Side-chain edits in a minibinder against a 4'-phosphopantetheinyl transferase

The target was a Fructilactobacillus protein containing a 4'-phosphopantetheinyl transferase domain. Its binding site spanned helices, strands and loops, mixing nonpolar side chains with many charged ones. All effects on binding described here were estimated from computed structures, and none has been tested experimentally.

Target sequence: MLKFKSGRLTDLQYQPYYQELGIEDQPKQQQTLVGKILLAKLLELPEKTFLSGNSIAEGEHGKPYFTDRNEHFNISHSDNLVTVAVSDQPIGIDIEKIKPKQLGKLSHAFNVGEIAYLNKLHDPRKSEQILRLWTIKEAVLKELGLGLTSKPKNIEISLPRMDYATRDGEKFKIDFLGIDHEYIGTMATKVK

Starting sequence of the 64-residue binder: MSEEKKEVIKEYVRKLLDWGRGSSDPDDPEYQKRGSPYVKREDPELPSSLTKEDVEEFLDENKK

Predicted complex (target, then binder):
């Protein structure tokens, strides 16, 4: 079982919640609210299920997980969009709003082959591919419950197809999320 | 329900919404400094004066 769903912070269905809770000017709390509602909908639960209770805990590096359910989930947000995925196995997702990007300070996250691949490209495609490779690195780290301190350069992305990645002998299937055209979305699951 | 009880519910839900992933934007200075987008947090405990049904009723009343 693998499902995902996206929602926009500005969707009118969320406005009554923002008003009642006094969070109209609180985008981080709005992102969490929308994520919890999407999670409930993906699990076919009442939409307010995760707006009360303590059924979600966090792992050693902050990745959220269910204390009382067997499903795995992951949440990502960028600008106005929130995306949630649910799976019967550990999963990582990352979404990013498309915008101009330079390698610059990001170059430390990529190995020499990935840099060479990117340097053959010109904008706007170069910026989009920098974000694509970045979302793959993030999705893999999120699947593992890790962060940037785990050296994203050591995640080797299959080029040019980007259909898998490897880290320390572990292989990850990479899938692109079909979401809003202004965003890039990536999902990573470990190959059994 | 009383206005005092409503305010307790609002505060509880706001704290519940404080958890979550921080920005994963590579240009965000807070992300660069932290080296991780996650902020460790657990869901707050429901105050003993409330039930889960109280919170759900509050949220239903205000969706109209």
């Amino acid at each position: 079982m693998l499902k995902f769903k996206s929602g926009r912070l500005t969707d009118l269905q969320y406005q009554p919640y923002y008003q009642e809770l006094g969070i109209e000017d609180q985008p981080k709390q709005q992102q969490t609210l929308v994520g919890k509602i999407l999670l409930a909908k993906l699990l076919e639960l009442p939409e307010k299920t995760f707006l009360s209770g303590n059924s979600i805990a966090e792992g050693e590096h902050g990745k959220p997980y269910f204390t009382d359910r067997n499903e795995h989930f992951n949440i990502s947000h960028s600008d106005n969009l929130v995306t949630v995925a649910v799976s019967d196995q550990p999963i990582g997702i990352d979404i990013e709003k498309i915008k101009p990007k330079q390698l610059g300070k990001l170059s430390h996250a990529f190995n020499v082959g990935e840099i060479a691949y990117l340097n053959k490209l010109h904008d706007p495609r170069k910026s989009e591919q920098i974000l694509r490779l970045w979302t793959i690195k993030e999705a893999v780290l999120k699947e593992l419950g890790l962060g940037l301190t785990s050296k994203p350069k050591n995640i080797e992305i299959s080029l040019p197809r980007m259909d898998y990645a490897t880290r320390d002998g572990e292989k990850f299937k990479i899938d692109f999320l079909g979401i809003d055209h202004e965003y890039i979305g990536t999902m990573a699951t470990k190959v059994k | 329900m009383s206005e005092e009880k409503k305010e307790v519910i609002k505060e509880y839900v706001r704290k519940l919404l404080d958890w979550g992933r921080g920005s994963s934007d590579p240009d965000d200075p807070e992300y660069q400094k932290r080296g991780s987008p996650y902020v460790k947090r657990e869901d707050p405990e429901l105050p003993s004066s409330l039930t889960k049904e109280d919170v759900e009723e509050f949220l239903d009343e205000n969706k109209k």

Each round made one edit to the best design so far, and an edit was carried forward only if it improved on that design.

In round 1, V39F left predicted affinity essentially unchanged. Val39, in a binder loop, only grazed target Glu58, and the larger phenylalanine merely brushed Glu58 and Gly62. The extra nonpolar surface apparently had little to rest against.

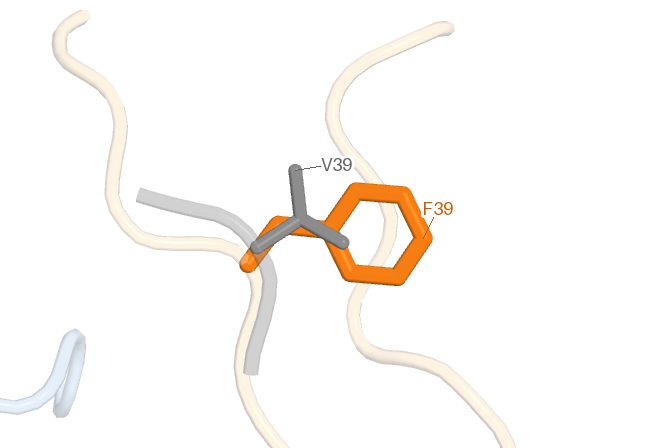
V39F, with the old side chain gray and the new one orange; target residues, blue in close-ups, are too distant to be drawn here. The close-ups each come from a single predicted structure, whose polar contacts are dashed; the discussion ignores those that don't recur across predictions.

Round 2 introduced L17N, which was predicted to destabilize the complex. Leu17, on the binder's first helix, had packed against target Gln29, Thr32 and Leu33, with a backbone hydrogen bond to Thr32. The variant could not be placed reliably on the target, perhaps because the short polar amide was a poor substitute for that packing.

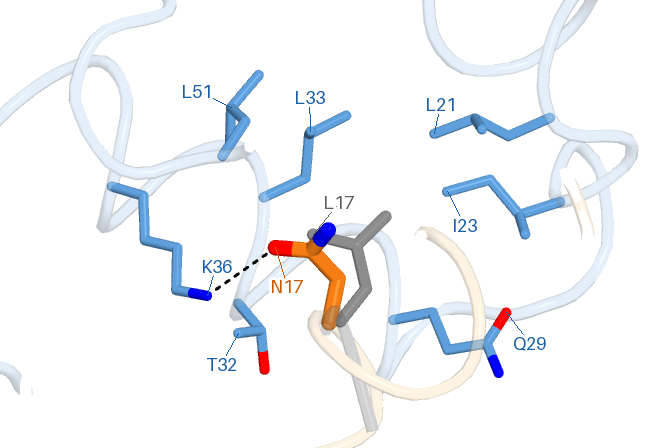
L17N among target Leu21, Gln29, Thr32 and Leu33.

In round 3, D27Y was neither favored nor disfavored by the calculation. The binder's loop residue Asp27 had formed a salt bridge with target Lys101. Tyrosine instead lay against target Lys101 and Leu106 and hydrogen-bonded to the Gln102 backbone, while binder Asp25 lost its salt bridge to target Lys99. The new contacts may have just offset the lost charge pairs.

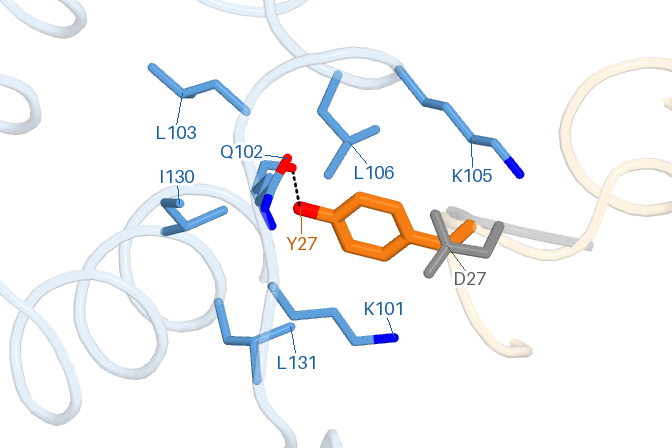
D27Y near target Lys101, Gln102 and Leu106.

Q32S, in round 4, made no clear difference to predicted affinity. Gln32, on the binder's second helix, scarcely reached target His108, so shortening it to a serine with no stable contact probably sacrificed little.

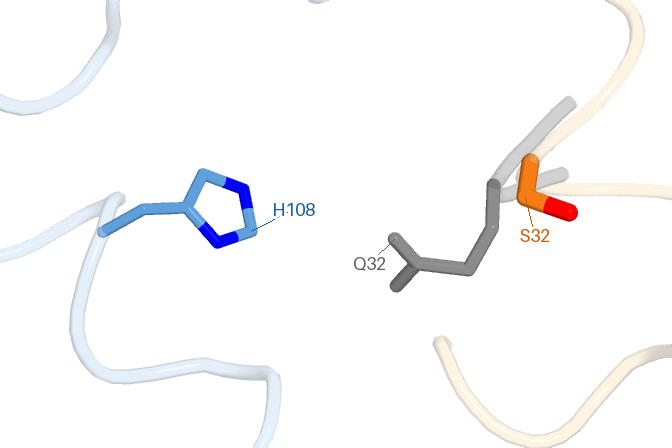
Q32S beside target His108.

Round 5 tried L59F, and the design was about as likely to bind, by the model. Leu59, on the binder's third helix, rested against target Tyr17, Lys48 and Leu51. Phenylalanine kept these partners and also reached Leu21, suggesting room for a ring but no need for one.

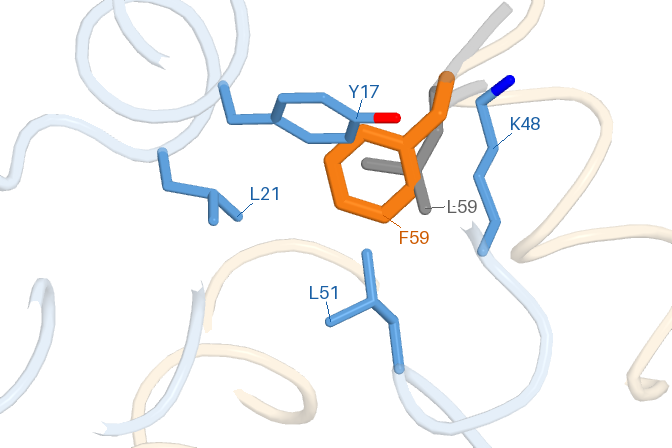
L59F with target Tyr17, Leu21, Lys48 and Leu51.

In round 6, L59I was likewise neutral in the calculation. Isoleucine lost target Tyr17 but retained Lys48 and Leu51, and its backbone hydrogen-bonded to Lys48. This binder position appeared to accept nonpolar side chains of several shapes.

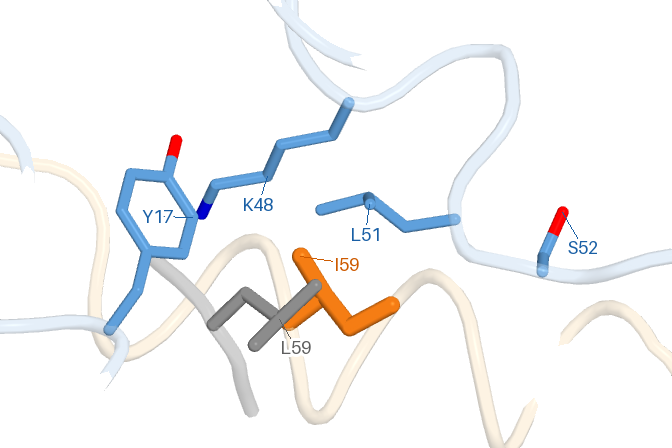
L59I with target Tyr17, Lys48, Leu51 and Ser52.

Round 7, D60I, left the predicted stability of the complex about the same. Asp60, on the binder's third helix, had paired with target Lys48, which isoleucine hardly contacted. Salt bridges often contribute little when water competes for both charges, and that may have applied here.

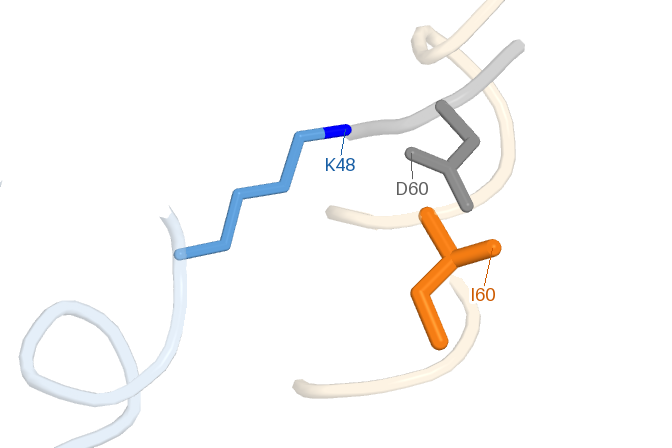
D60I beside target Lys48.

With P26F in round 8, predicted affinity held steady. The binder's loop proline sat against target Leu106 and Trp134, and phenylalanine extended this contact to Lys105 and Leu148. Losses elsewhere, including the hydrogen bond from binder Asn62 to target Glu20, may have cancelled any benefit.

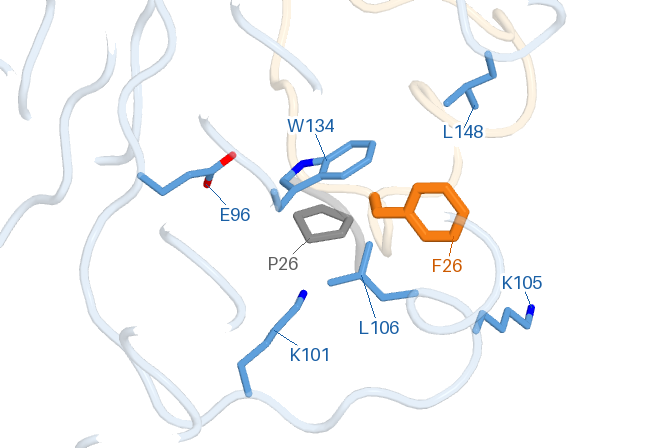
P26F among target Lys105, Leu106, Trp134 and Leu148.

In round 9, L17S made the design less likely to bind, by the model. As with asparagine, no dependable bound arrangement emerged. Serine was probably too small to replace the binder leucine's packing against target Gln29, Thr32 and Leu33.

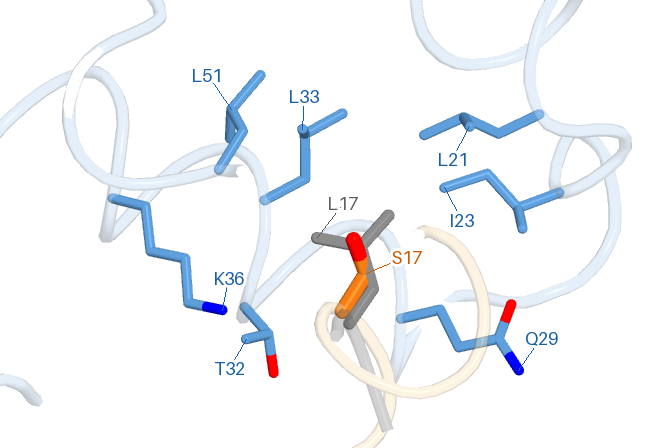
L17S among target Gln29, Thr32 and Leu33.

Round 10 tested L17Q, with little change in predicted affinity. Glutamine preserved the packing against target Gln29 and Thr32 and formed hydrogen bonds to Lys36 and the Leu51 backbone. One methylene longer than asparagine, it could apparently both fill the space and reach partners for its amide. Polarity alone therefore seemed not to explain the earlier results at this position.

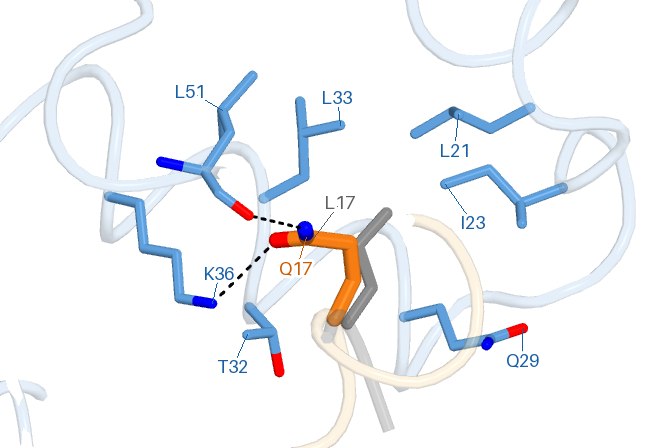
L17Q with target Gln29, Thr32, Lys36 and Leu51.

In round 11, the calculation was indifferent to K10I. Lys10, on the binder's first helix, only skimmed target Glu20 and Leu21. Isoleucine settled against Leu21, but binder Tyr12 and Leu16 lost contacts, possibly balancing the gain. The starting sequence remained the best design so far.

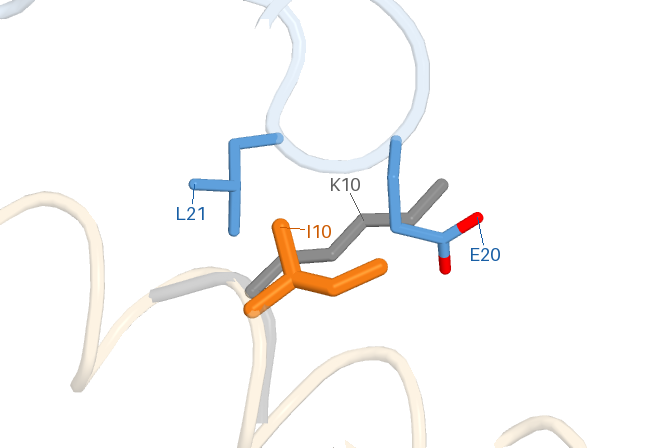
K10I near target Glu20 and Leu21.

Round 12 introduced D43L, which was predicted to stabilize the complex and was carried forward. The binder's loop residue Asp43 had formed a salt bridge with target Lys36 and touched Asn54, whereas leucine made no lasting contact. Elsewhere, binder Arg14, Leu16 and Trp19 gained packing against target Ile23, Gly53 and Ala57, respectively, while binder Tyr12 and Leu16 gave up other contacts. Leucine's own contacts could not explain the result; removing the aspartate may have let the binder settle differently.

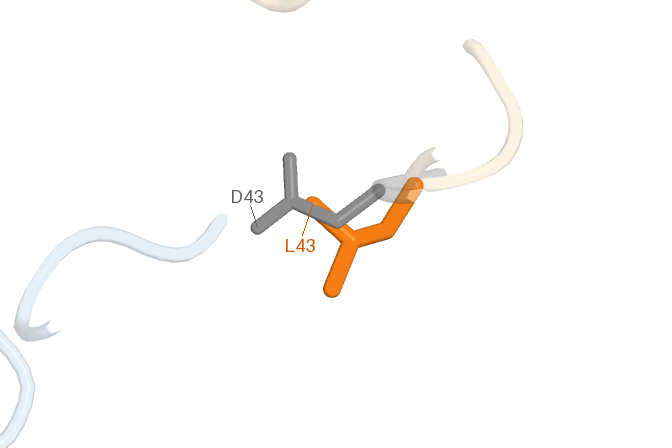
D43L, with the old binder laid onto the new pose and no target residue near enough to draw.

In round 13, L43K increased predicted affinity further, and lysine replaced leucine in the best design so far. Where leucine had found no steady partner, binder Lys43 hydrogen-bonded to the backbone of target Gly53 and Ile56. A long side chain ending in an amino group can donate hydrogen bonds to backbone carbonyls. This would fit the whole series, with aspartate poorly suited to those oxygens, leucine indifferent and lysine complementary.

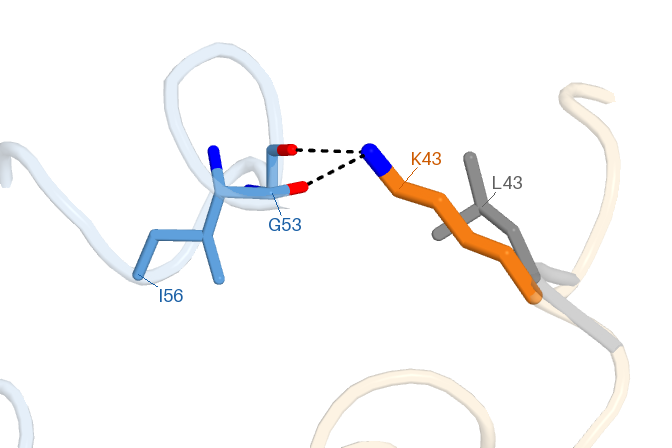
L43K with target Gly53 and Ile56.

V39H, in round 14, had no evident effect on predicted stability. Valine and histidine both made only glancing contact with target Glu58, His61 and Gly62. As with phenylalanine, the side chain at this binder loop position seemed to matter little.

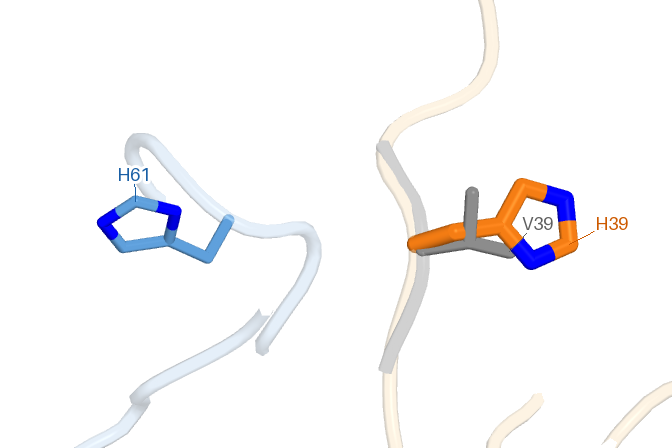
V39H near target His61.

Round 15 tried W19N, and predicted affinity decreased. Trp19, on the binder's first helix, had initially contacted target Thr32, Lys36, Pro64 and Ile75, but by now lay along the strand residues Ile56, Ala57 and Glu58, hydrogen-bonding to Glu58. Asparagine only brushed target Thr32 and Glu58, and binder Arg21 and Ser24 also lost contacts. The broad indole ring probably supplied a packing surface that a small amide could not, and tryptophan was retained.

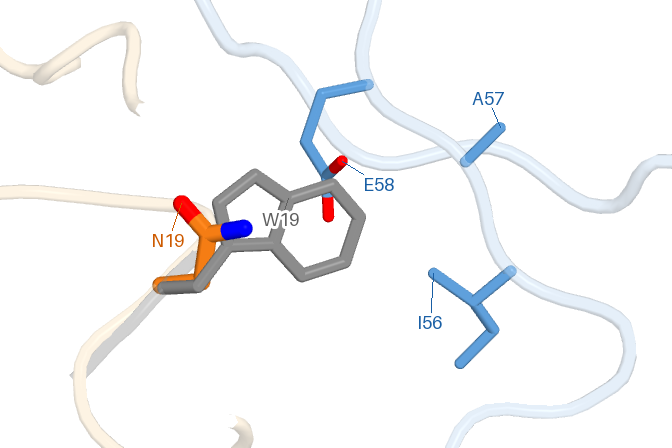
W19N beside target Ile56, Ala57 and Glu58.

In round 16, R41S left the design about equally likely to bind, by the model. This binder loop residue held target Glu58 through a backbone hydrogen bond, which serine preserved while adding one from its side chain. Reliance on the backbone may explain why so different a residue was tolerated.

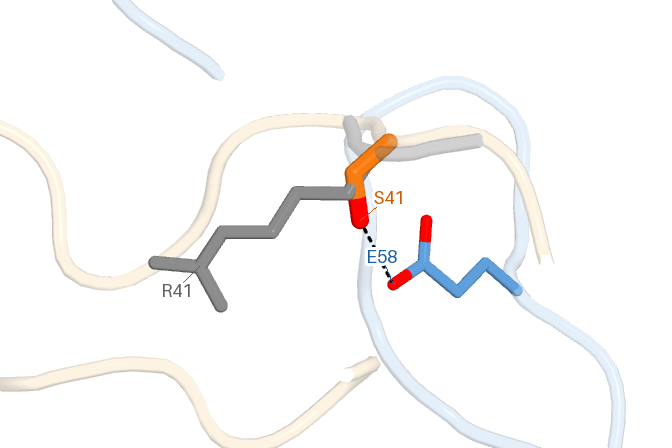
R41S beside target Glu58.

Round 17, N62V, was favored by the calculation and joined Lys43 in the best design so far. Asn62, near the binder's C terminus, had contacted target Glu20 in the starting design but no longer had a steady partner. Valine packed against Pro16, Tyr17 and Glu20 on a target helix. Binder Phe58 also gained contact with target Leu21, and binder Lys63 with target Pro16 and the Gln13 backbone. A compact nonpolar group seemed to suit the proline and tyrosine rings, helping to seat this end of the binder.

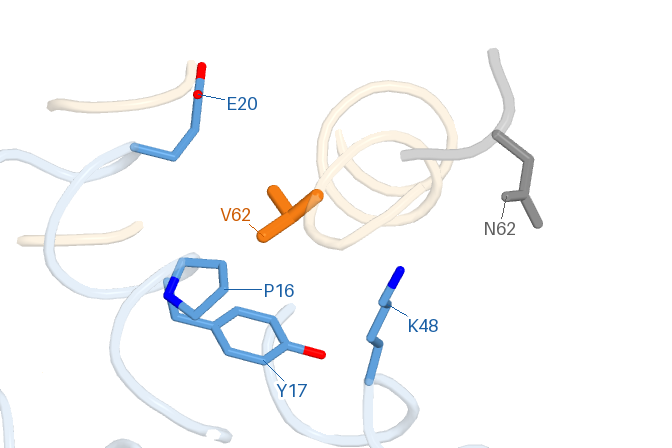
N62V near target Pro16, Tyr17 and Glu20, with the old binder laid onto the new pose.

In round 18, R21P was predicted to stabilize the complex and was kept. Arg21, in the loop after the binder's first helix, had leaned on target Lys28 and hydrogen-bonded to Gln31 and His77. Proline packed against target Ile75 and made a backbone hydrogen bond to His77, as binder Gly22 lost its own. The backbone of binder Gly20 also gained a bond to target Lys28. Proline may have stiffened the loop in a suitable shape, although the new packing or the removal of positive charge near Lys28 could also have contributed.

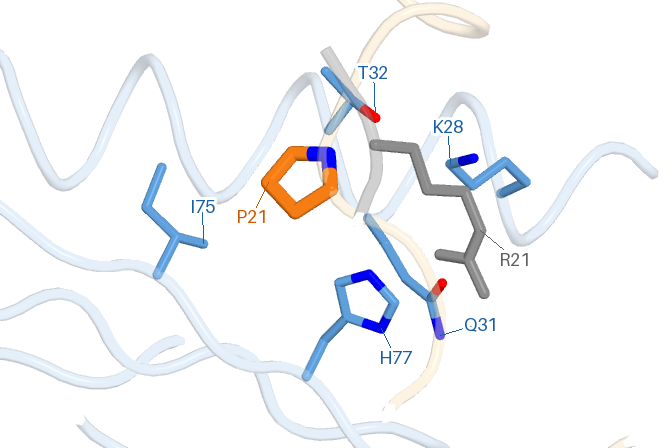
R21P among target Lys28, Gln31, Ile75 and His77.

The best design overall was R21P+D43K+N62V, which was far more likely to bind than the starting design, by the model.

Final sequence: MSEEKKEVIKEYVRKLLDWGPGSSDPDDPEYQKRGSPYVKREKPELPSSLTKEDVEEFLDEVKK

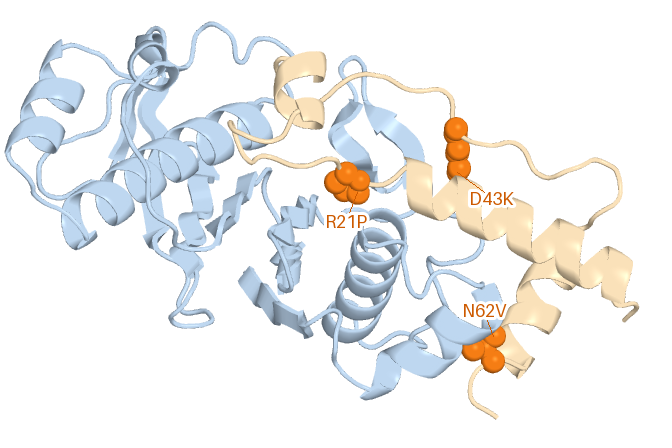
The final complex, with the target pale blue, the binder pale orange and the side chains of R21P+D43K+N62V as orange spheres.

Against this target, the predictions favored a binder with substantial side chains on its first helix: leucine, or the tolerated glutamine, at position 17 against target Gln29 and Thr32, and tryptophan at 19 along the Ile56 to Glu58 strand. They also favored proline at binder position 21 beside target Ile75, a long hydrogen-bond donor such as lysine at 43 facing the target backbone, and a compact nonpolar residue such as valine at 62 against target Pro16 and Tyr17. The choices to avoid, by the calculation, were short polar residues at binder positions 17 and 19, and aspartate at 43 despite its salt bridge. Adding aromatic bulk at binder positions 26, 27, 39 or 59 brought no predicted advantage.